The surface this nanobody covers on its target, a DUF6482 family protein from Pseudomonas aeruginosa, is a set of beta strands and their adjoining loops, where nonpolar side chains lie among charged and polar ones. Structures and effects on binding all come from a prediction model here, and none from laboratory experiments.

Target sequence: MNMQDLAGRVQAGHIDALHLVSLEGGIYVLEAQMGGRAYPVEDDLGQPVSLRSVEHARQVLRGLDRVPVSLVS

Starting nanobody: QVQLVESGGGLVQAGGSLRLSCAASGFTVDDDSMWWYRQAPGKEREWVAAIAPGGDKTWYADSVKGRFTISRDNAKNTVYLQMNSLKPEDTAVYYCNVHIVESPDDVRAYWGQGTQVTVSA

A model of the two together, with the target as the first chain:
């Protein structure tokens, strides 16, 4: 799902959590937990969001404060 | 126990094809997103492809679009990476990866051991 779809699903109460998953190489991936499953969140180019820091993740997630965010490592 | 085992790597000429397999145990491949990454010598690990839970959406890095296809066989609990039109630049160790929700506060990343792909000119 892209960021716009994510925002709509958050507003509808369908998103249980967001997971910022730490991968090797200093990369973080963003996943949305919905219905017991984790779905990749896409950037504006339709690619899975790839983040280089927790601070960058906070900027990307502004306005989605209604859902808990877990840092996964 | 979650385990991922990659296979199907080998030596192939440029323009050739290989199919990689990621055999999963300890979870159902249809229930989670599944990812392929690769790492060439002296380079950072890079993302290659991903497939959504339920399998109705796939993603590819720009460098592999149109050449690689990720797929899933739920009966074998296995994810595949079909690699066509291989280039020397595709030479790397390929890894499959999954992120399992253990609890609302505990999501874990699992990796296979990797399989070597070598593409000769």
């Amino acid at each position: 799902m892209n960021m716009q779809d994510l925002a709509g699903r958050v507003q509808a109460g369908h998103i249980d959590a967001l997971h910022l998953v730490s991968l090797e190489g200093g990369i973080y991936v963003l996943e949305a937990q919905m219905g017991g499953r984790a779905y990749p969140v896409e950037d504006d180019l339709g690619q899975p969001v790839s983040l280089r820091s927790v601070e960058h993740a906070r900027q990307v997630l502004r306005g989605l404060d209604r859902v808990p965010v877990s840092l996964v490592s | 126990q979650v385990q991922l085992v990659e296979s199907g790597g080998g030596l192939v000429q440029a323009g050739g094809s290989l199919r990689l397999s990621c055999a999963a145990s300890g979870f159902t491949v249809d229930d989670d997103s599944m990812w392929w990454y690769r790492q060439a010598p002296g380079k950072e690990r890079e993302w290659v492809a991903a497939i959504a839970p339920g399998g109705d959406k796939t993603w590819y890095a720009d460098s592999v679009k149109g050449r690689f296809t990720i797929s899933r066989d739920n009966a074998k609990n296995t994810v595949y990476l079909q690699m066509n039109s291989l280039k020397p630049e595709d030479t790397a160790v390929y890894y499959c990866n999954v992120h399992i929700v253990e609890s609302p506060d505990d999501v874990r990343a699992y990796w296979g051991q990797g399989t070597q792909v070598t593409v000769s000119a």

Numbering is sequential along each chain, with no antibody scheme. At the start, the binder's CDR1 and CDR2 cover the target from Arg37 to Pro48, CDR3 reaches target His19, Val21, Glu31, Gln33 and Val72, and the framework meets target Leu23, Glu24, Gln47 and Pro48. Each round makes substitutions in the current lead, the best design so far.

The first round makes N97V in CDR3, where the asparagine has no steady contact with the target. Computed binding goes down, and the model cannot place the variant with confidence. No lost contact explains this, though the asparagine may support the binder's own structure.

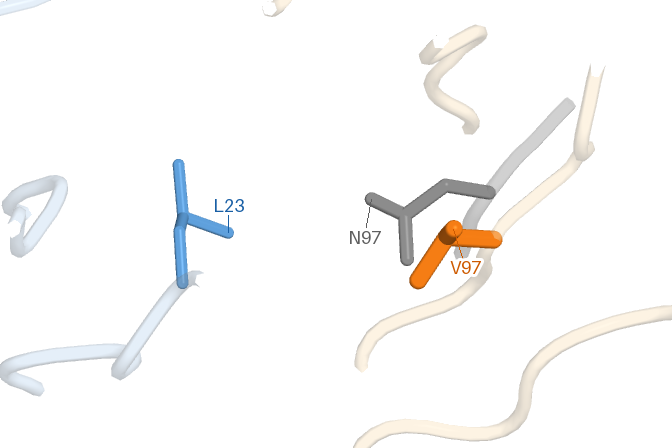
N97V near target Leu23, with the old side chain in gray, the new one in orange and the target in blue. These views use one predicted model apiece and draw its polar contacts as dashes; the text counts only contacts that most of the models share.

Round two combines D30E and S33R in CDR1 with P53V in CDR2. Binder Asp30 grazes target Arg37, Ser33 hydrogen-bonds to target Glu31 and rests on Pro40, and Pro53 lies against target Arg37 and Tyr39. This variant is less likely to bind, by the model, and has no reliable pose. Arginine may be too large for the serine's place, but the three effects cannot be separated.

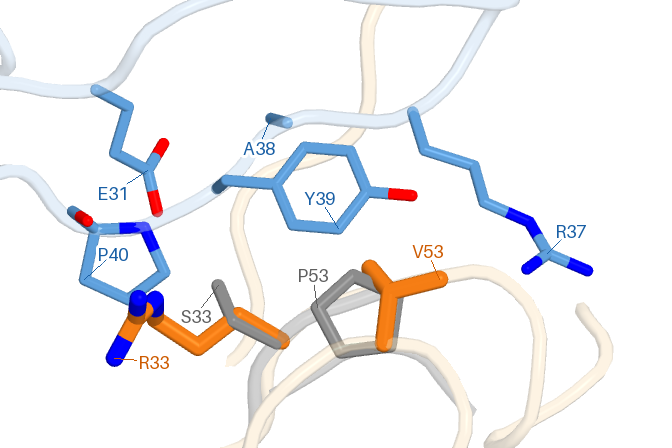
S33R and P53V overlaid on the earlier pose, with target Glu31 and Arg37 to Pro40.

D30E returns alongside D31F and P53T. Besides the light contact of binder Asp30 and the packing of Pro53, these touch the salt bridge from binder Asp31 to target Arg37. Computed binding falls, leaving the pose uncertain. Disturbing several neighbors of that arginine at once may be too much.

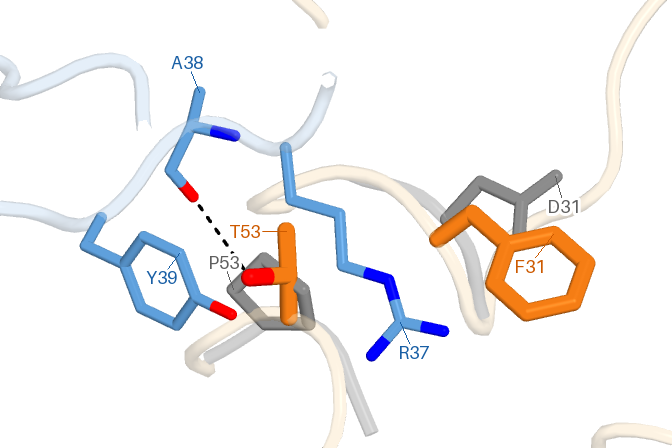
P53T and D31F beside target Arg37, Ala38 and Tyr39.

Round four stays in CDR2 with P53W, K57H and W59F. Next to the proline's patch, binder Lys57 forms a salt bridge with target Glu42, while Trp59 hydrogen-bonds to the same glutamate and packs against it, Pro40 and Pro48. The model rates binding less likely and settles on no placement. Histidine is mostly uncharged and phenylalanine has no ring NH, so weaker pairing with Glu42 could contribute, as could the bulk at position 53.

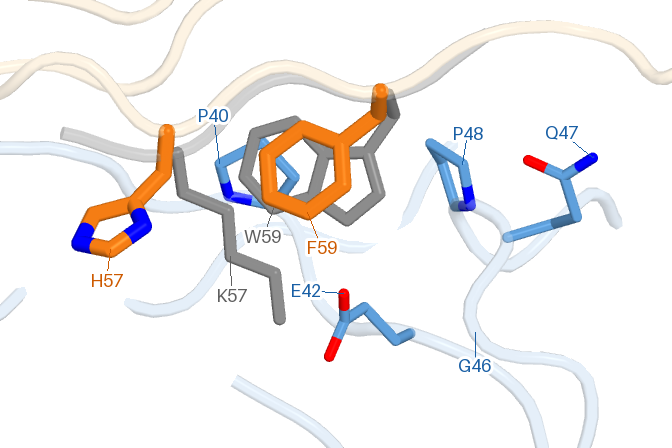
W59F and K57H overlaid on the earlier pose, with target Pro40, Glu42, Gln47 and Pro48.

Next come P53H, G54A and R108L. Binder Pro53 covers target Arg37 and Tyr39, Gly54 only brushes Arg37, and Arg108 in CDR3 brushes target Val72. Computed binding drops, with no trustworthy pose. Proline and glycine both shape turns, so replacing the pair may distort CDR2.

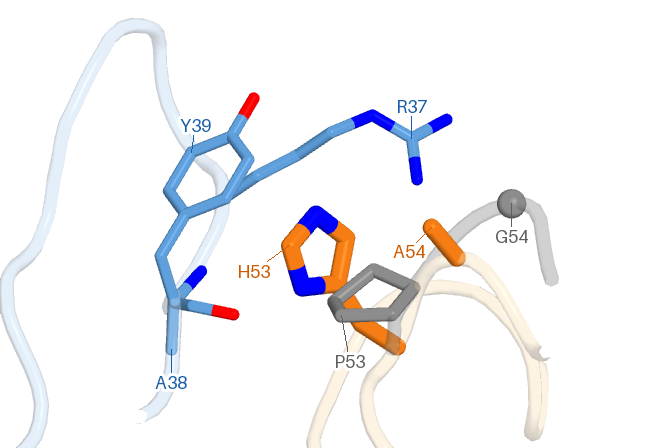
P53H and G54A beside target Arg37, Ala38 and Tyr39.

Round six tests P53E alone, exchanging the ring that sits on target Arg37 and Tyr39 for an acid. By the model, the variant is less likely to bind. No dependable pose emerges, although glutamate could in principle pair with the arginine. The proline's compact shape or its restraint on the backbone probably matters more than charge.

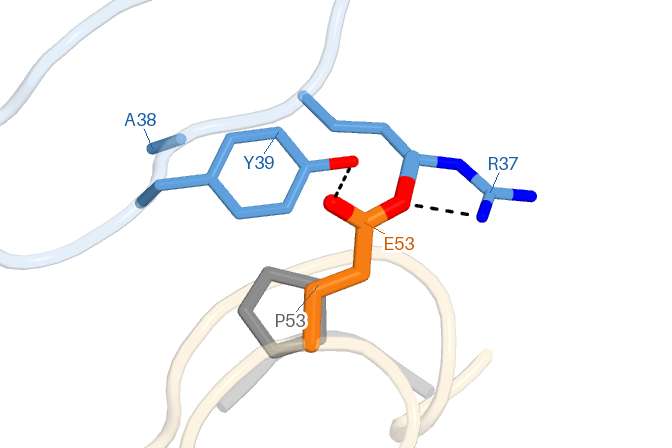
P53E with target Arg37, Ala38 and Tyr39.

S33I and D105I follow. Binder Ser33 contacts target Glu31 and Pro40, whereas Asp105 in CDR3 just reaches target Ser70. Computed binding goes down, and the placement is unresolved. Isoleucine cannot make the serine's hydrogen bond, a plausible cost, though neither substitution is isolated. The starting design is still the current lead.

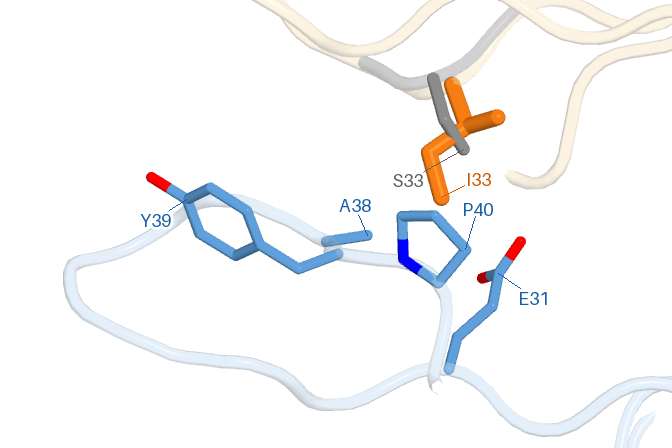
S33I among target Glu31, Ala38, Tyr39 and Pro40.

Round eight makes H99T in CDR3, where the histidine packs against target Val21 and Glu31 and hydrogen-bonds to the latter. Computed binding goes up sharply, and this becomes the current lead. Thr99 keeps the bond to Glu31 and now lies against target Ala38. Binder Trp35 gains packing and a hydrogen bond with Glu31, and binder Asp31 adds a backbone hydrogen bond with target Arg37. The smaller side chain seems to let its neighbors settle closer while still giving the glutamate a partner.

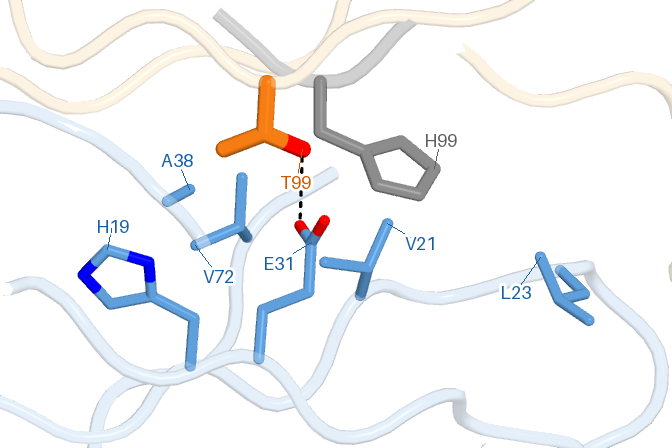
H99T with target His19, Val21, Leu23, Glu31, Ala38 and Val72.

P104V then replaces a CDR3 proline that only skims target Gln33. The variant is far less likely to bind, by the model, and cannot be positioned reliably. So faint a contact does not explain the loss, and a change in loop shape is one possibility.

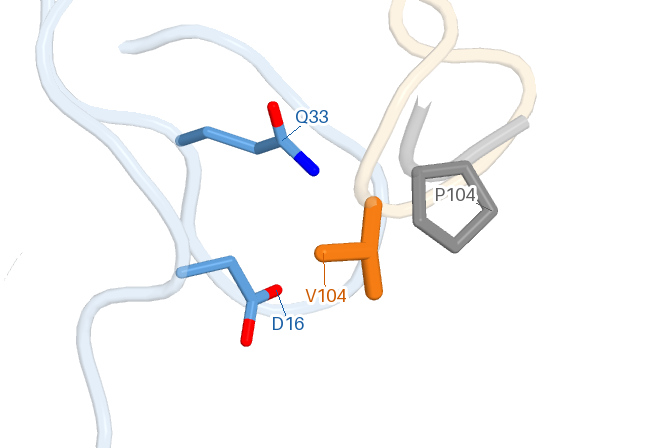
P104V overlaid on the earlier pose, near target Asp16 and Gln33.

Round ten tries S33R by itself. In the current lead, binder Ser33 hydrogen-bonds to the backbone of target Ala38 and rests on Pro40. Computed binding falls steeply, with no credible pose. A serine this close to the target's backbone probably leaves no room for arginine, even with acidic target Glu31 nearby.

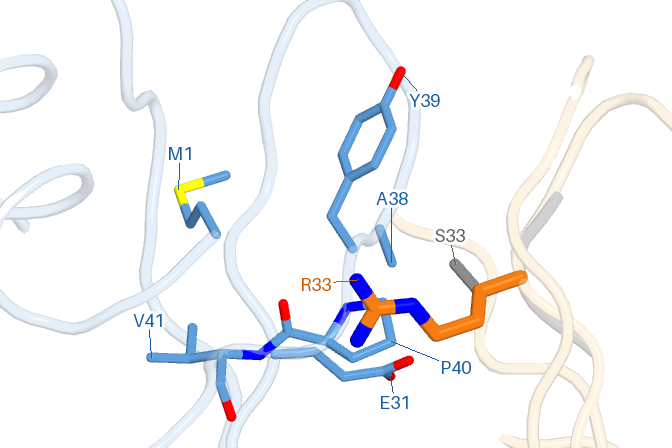
S33R overlaid on the earlier pose, with target Glu31 and Ala38 to Val41.

D31G, V101A and V107T are made together. Binder Asp31 holds target Arg37 by a salt bridge and a backbone hydrogen bond, Val101 lies on target Gln33, Gly36 and Arg37, and Val107 lies on target His19 and Val72. Computed binding hardly moves, so the current lead stays. Gly31 only grazes the target, Ala101 retains just Gln33, and Thr107 keeps both of the valine's partners. Thr99 leaves target Ala38, but binder Asp32 and Ser33 gain hydrogen bonds to that residue's backbone, which may offset the losses.

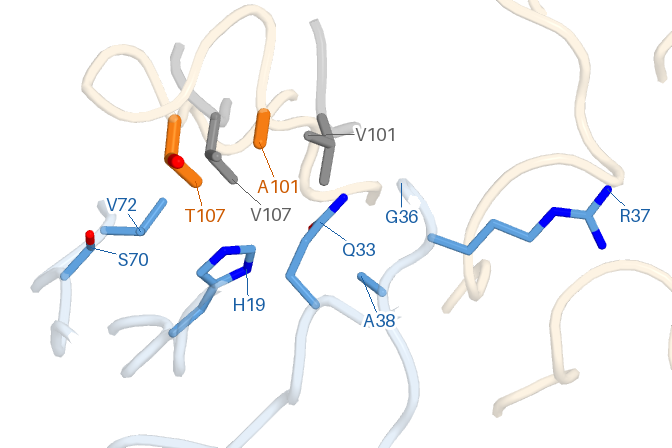
V101A and V107T with target His19, Gln33, Gly36, Arg37 and Val72.

In round twelve, P53S puts a small polar residue in place of the proline on target Arg37 and Tyr39. The model finds binding much less likely and offers no firm pose. Since serine is unlikely to crowd the site, the result suggests that the ring's packing or rigidity is what counts.

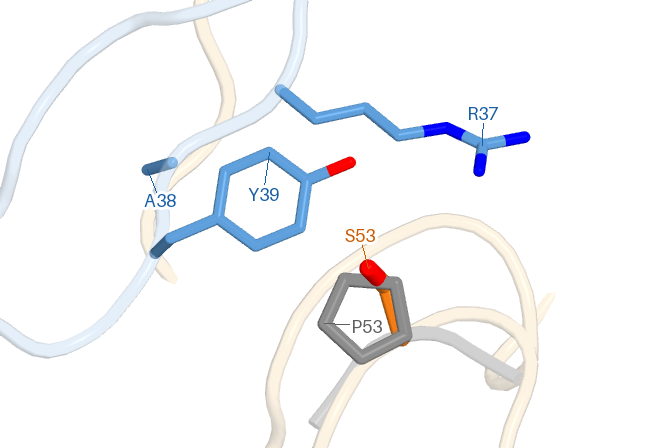
P53S overlaid on the earlier pose, with target Arg37, Ala38 and Tyr39.

S33T adds a methyl group to the binder serine that bonds to the backbone of target Ala38 and touches Pro40. Computed binding rises, and the substitution joins H99T in the current lead. Thr33 makes the same contacts, so they do not explain the gain. It may fill the space better while keeping the hydroxyl that arginine and isoleucine lack.

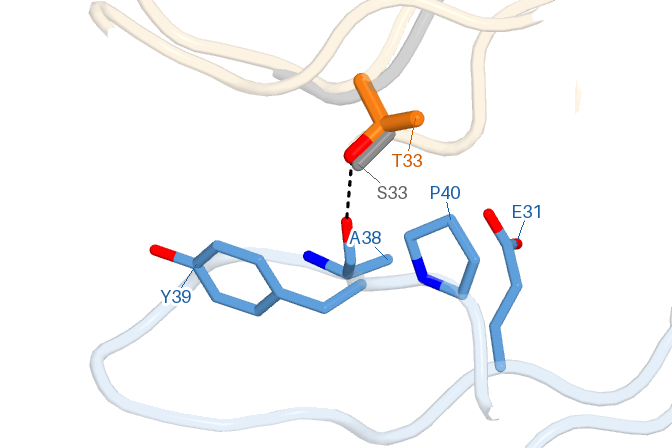
S33T among target Glu31, Ala38, Tyr39 and Pro40.

Round fourteen makes A109Q in CDR3, where the alanine lightly touches target Val72 and Ser73. The variant is about as likely to bind as before, by the model, and is not kept. Gln109 packs against target Val21, Val72 and Ser73 and hydrogen-bonds to the backbones of Ser22 and Val72. Elsewhere, binder Tyr37 leaves target Val29, Trp59 loses its bond to target Glu42, and Thr99 leaves target Ala38. The gains and losses appear to cancel.

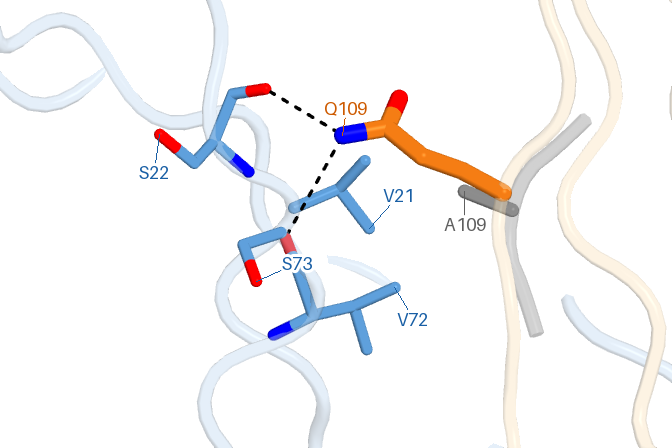
A109Q with target Val21, Ser22, Val72 and Ser73.

E102K, P104V and A109Q are then combined in CDR3. Binder Glu102 has no steady contact, Pro104 skims target Gln33, and Ala109 skims target Val72 and Ser73. Computed binding goes up, and all three enter the current lead. Lys102 still has no steady partner, while Val104 rests on target Asp16 and makes a backbone hydrogen bond with Gln33. Gln109 packs as in the previous round and bonds to the backbone of target Ser22. Binder Glu44 gains a salt bridge with target Arg52, and binder Tyr37 loses target Val29.

P104V was costly alone and A109Q neutral, so context evidently matters. The loop may sit differently with all three present, or with Thr33 now in place, but no single substitution can take the credit.

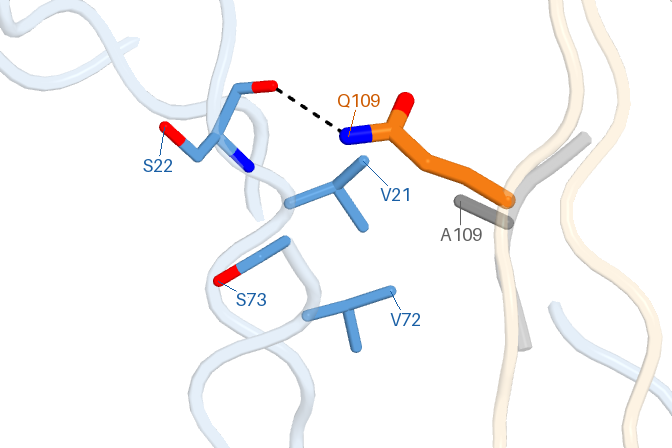
A109Q in the combined variant, with target Val21, Ser22, Val72 and Ser73.

Round sixteen pairs D32N in CDR1 with D105L in CDR3. Neither aspartate has a steady target contact in the current lead. By the model, the result is more likely to bind, and both are carried forward. Asn32 remains without a steady partner, while Leu105 packs against target Pro68. Binder Thr99 gains packing on target Glu31, as Trp59 stops packing on target Glu42 and Gln109 on target Ser73. The new nonpolar contact could help, as could removing two negative charges near a largely acidic surface.

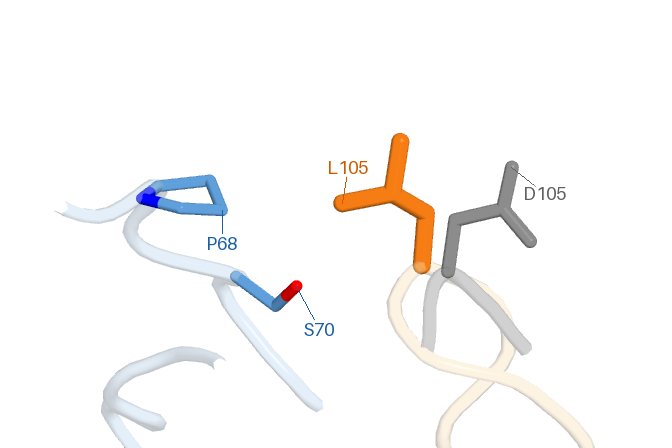
D105L beside target Pro68 and Ser70.

D31Y replaces the binder aspartate that forms the salt bridge with target Arg37. Computed binding is essentially unchanged, and the current lead keeps its aspartate. Tyr31 lies against the arginine, and binder Trp59 regains its packing on target Glu42. An aromatic ring can sit well on arginine, and the earlier variant with glycine here also held level, so the salt bridge looks dispensable.

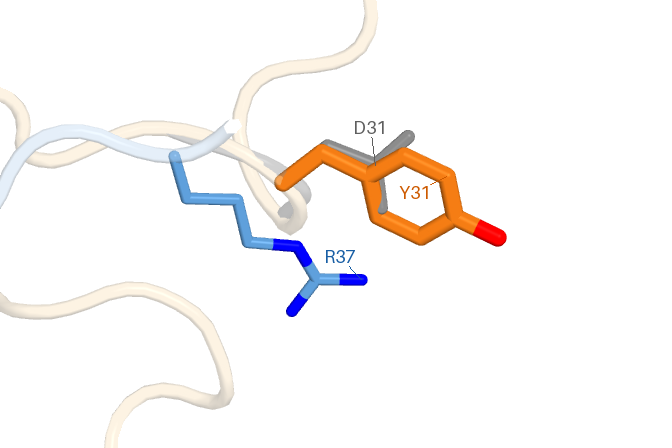
D31Y beside target Arg37.

V104I enlarges the binder valine that rests on target Asp16 and bonds through the backbone with Gln33. The model sees no real difference in the likelihood of binding, and valine stays. Ile104 makes the same contacts, so its extra carbon apparently finds nothing more to cover.

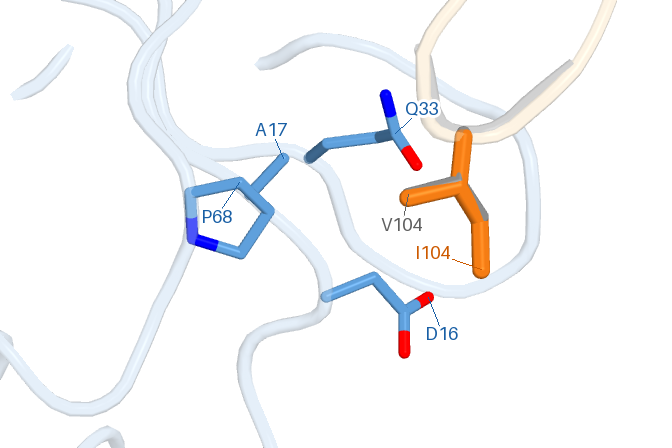
V104I with target Asp16, Ala17, Gln33 and Pro68.

The best design overall is the one from round sixteen, carrying D32N, S33T, H99T, E102K, P104V, D105L and A109Q. It is far more likely to bind than the start, by the model, and its interface is predicted with confidence.

Final nanobody: QVQLVESGGGLVQAGGSLRLSCAASGFTVDDNTMWWYRQAPGKEREWVAAIAPGGDKTWYADSVKGRFTISRDNAKNTVYLQMNSLKPEDTAVYYCNVTIVKSVLDVRQYWGQGTQVTVSA

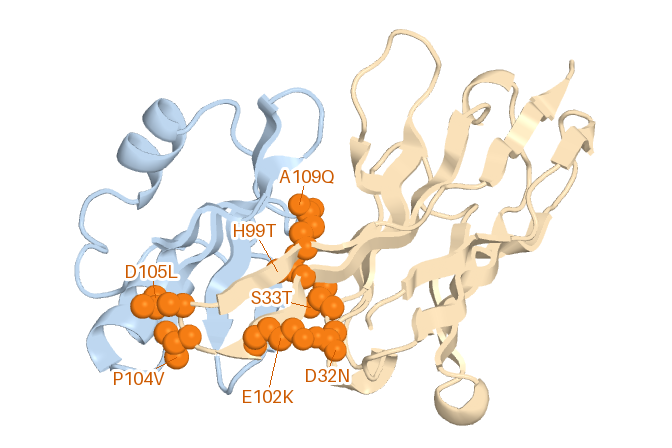
The final complex, with the target in pale blue, the binder in pale orange and the substituted side chains as orange spheres.

Against this target, the predictions favor small hydroxyl-bearing residues at the center of the interface: binder Thr99 by target Glu31, and Thr33 against the backbone of target Ala38 and the ring of Pro40. They also favor Pro53 on target Arg37 and Tyr39, since every variant lacking it fares worse. The best design keeps binder Trp35, Tyr37, Trp47, Trp59 and Trp111 over target Leu23, Val29, Pro40 and Pro48, with binder Lys57 and Arg45 pairing with target Glu42 and Glu24. None of these is tested alone.

In CDR3, the model favors a combination of branched nonpolar residues at 104 and 105, reaching target Asp16 and Pro68, with lysine at 102 and glutamine at 109, the latter bonding to the backbone of target Ser22. Binder position 31 appears tolerant, as do 101 and 107 in the one combination tried. The predictions argue against a long side chain at 33, valine at 97, any replacement of Pro53, and P104V without its accompanying substitutions.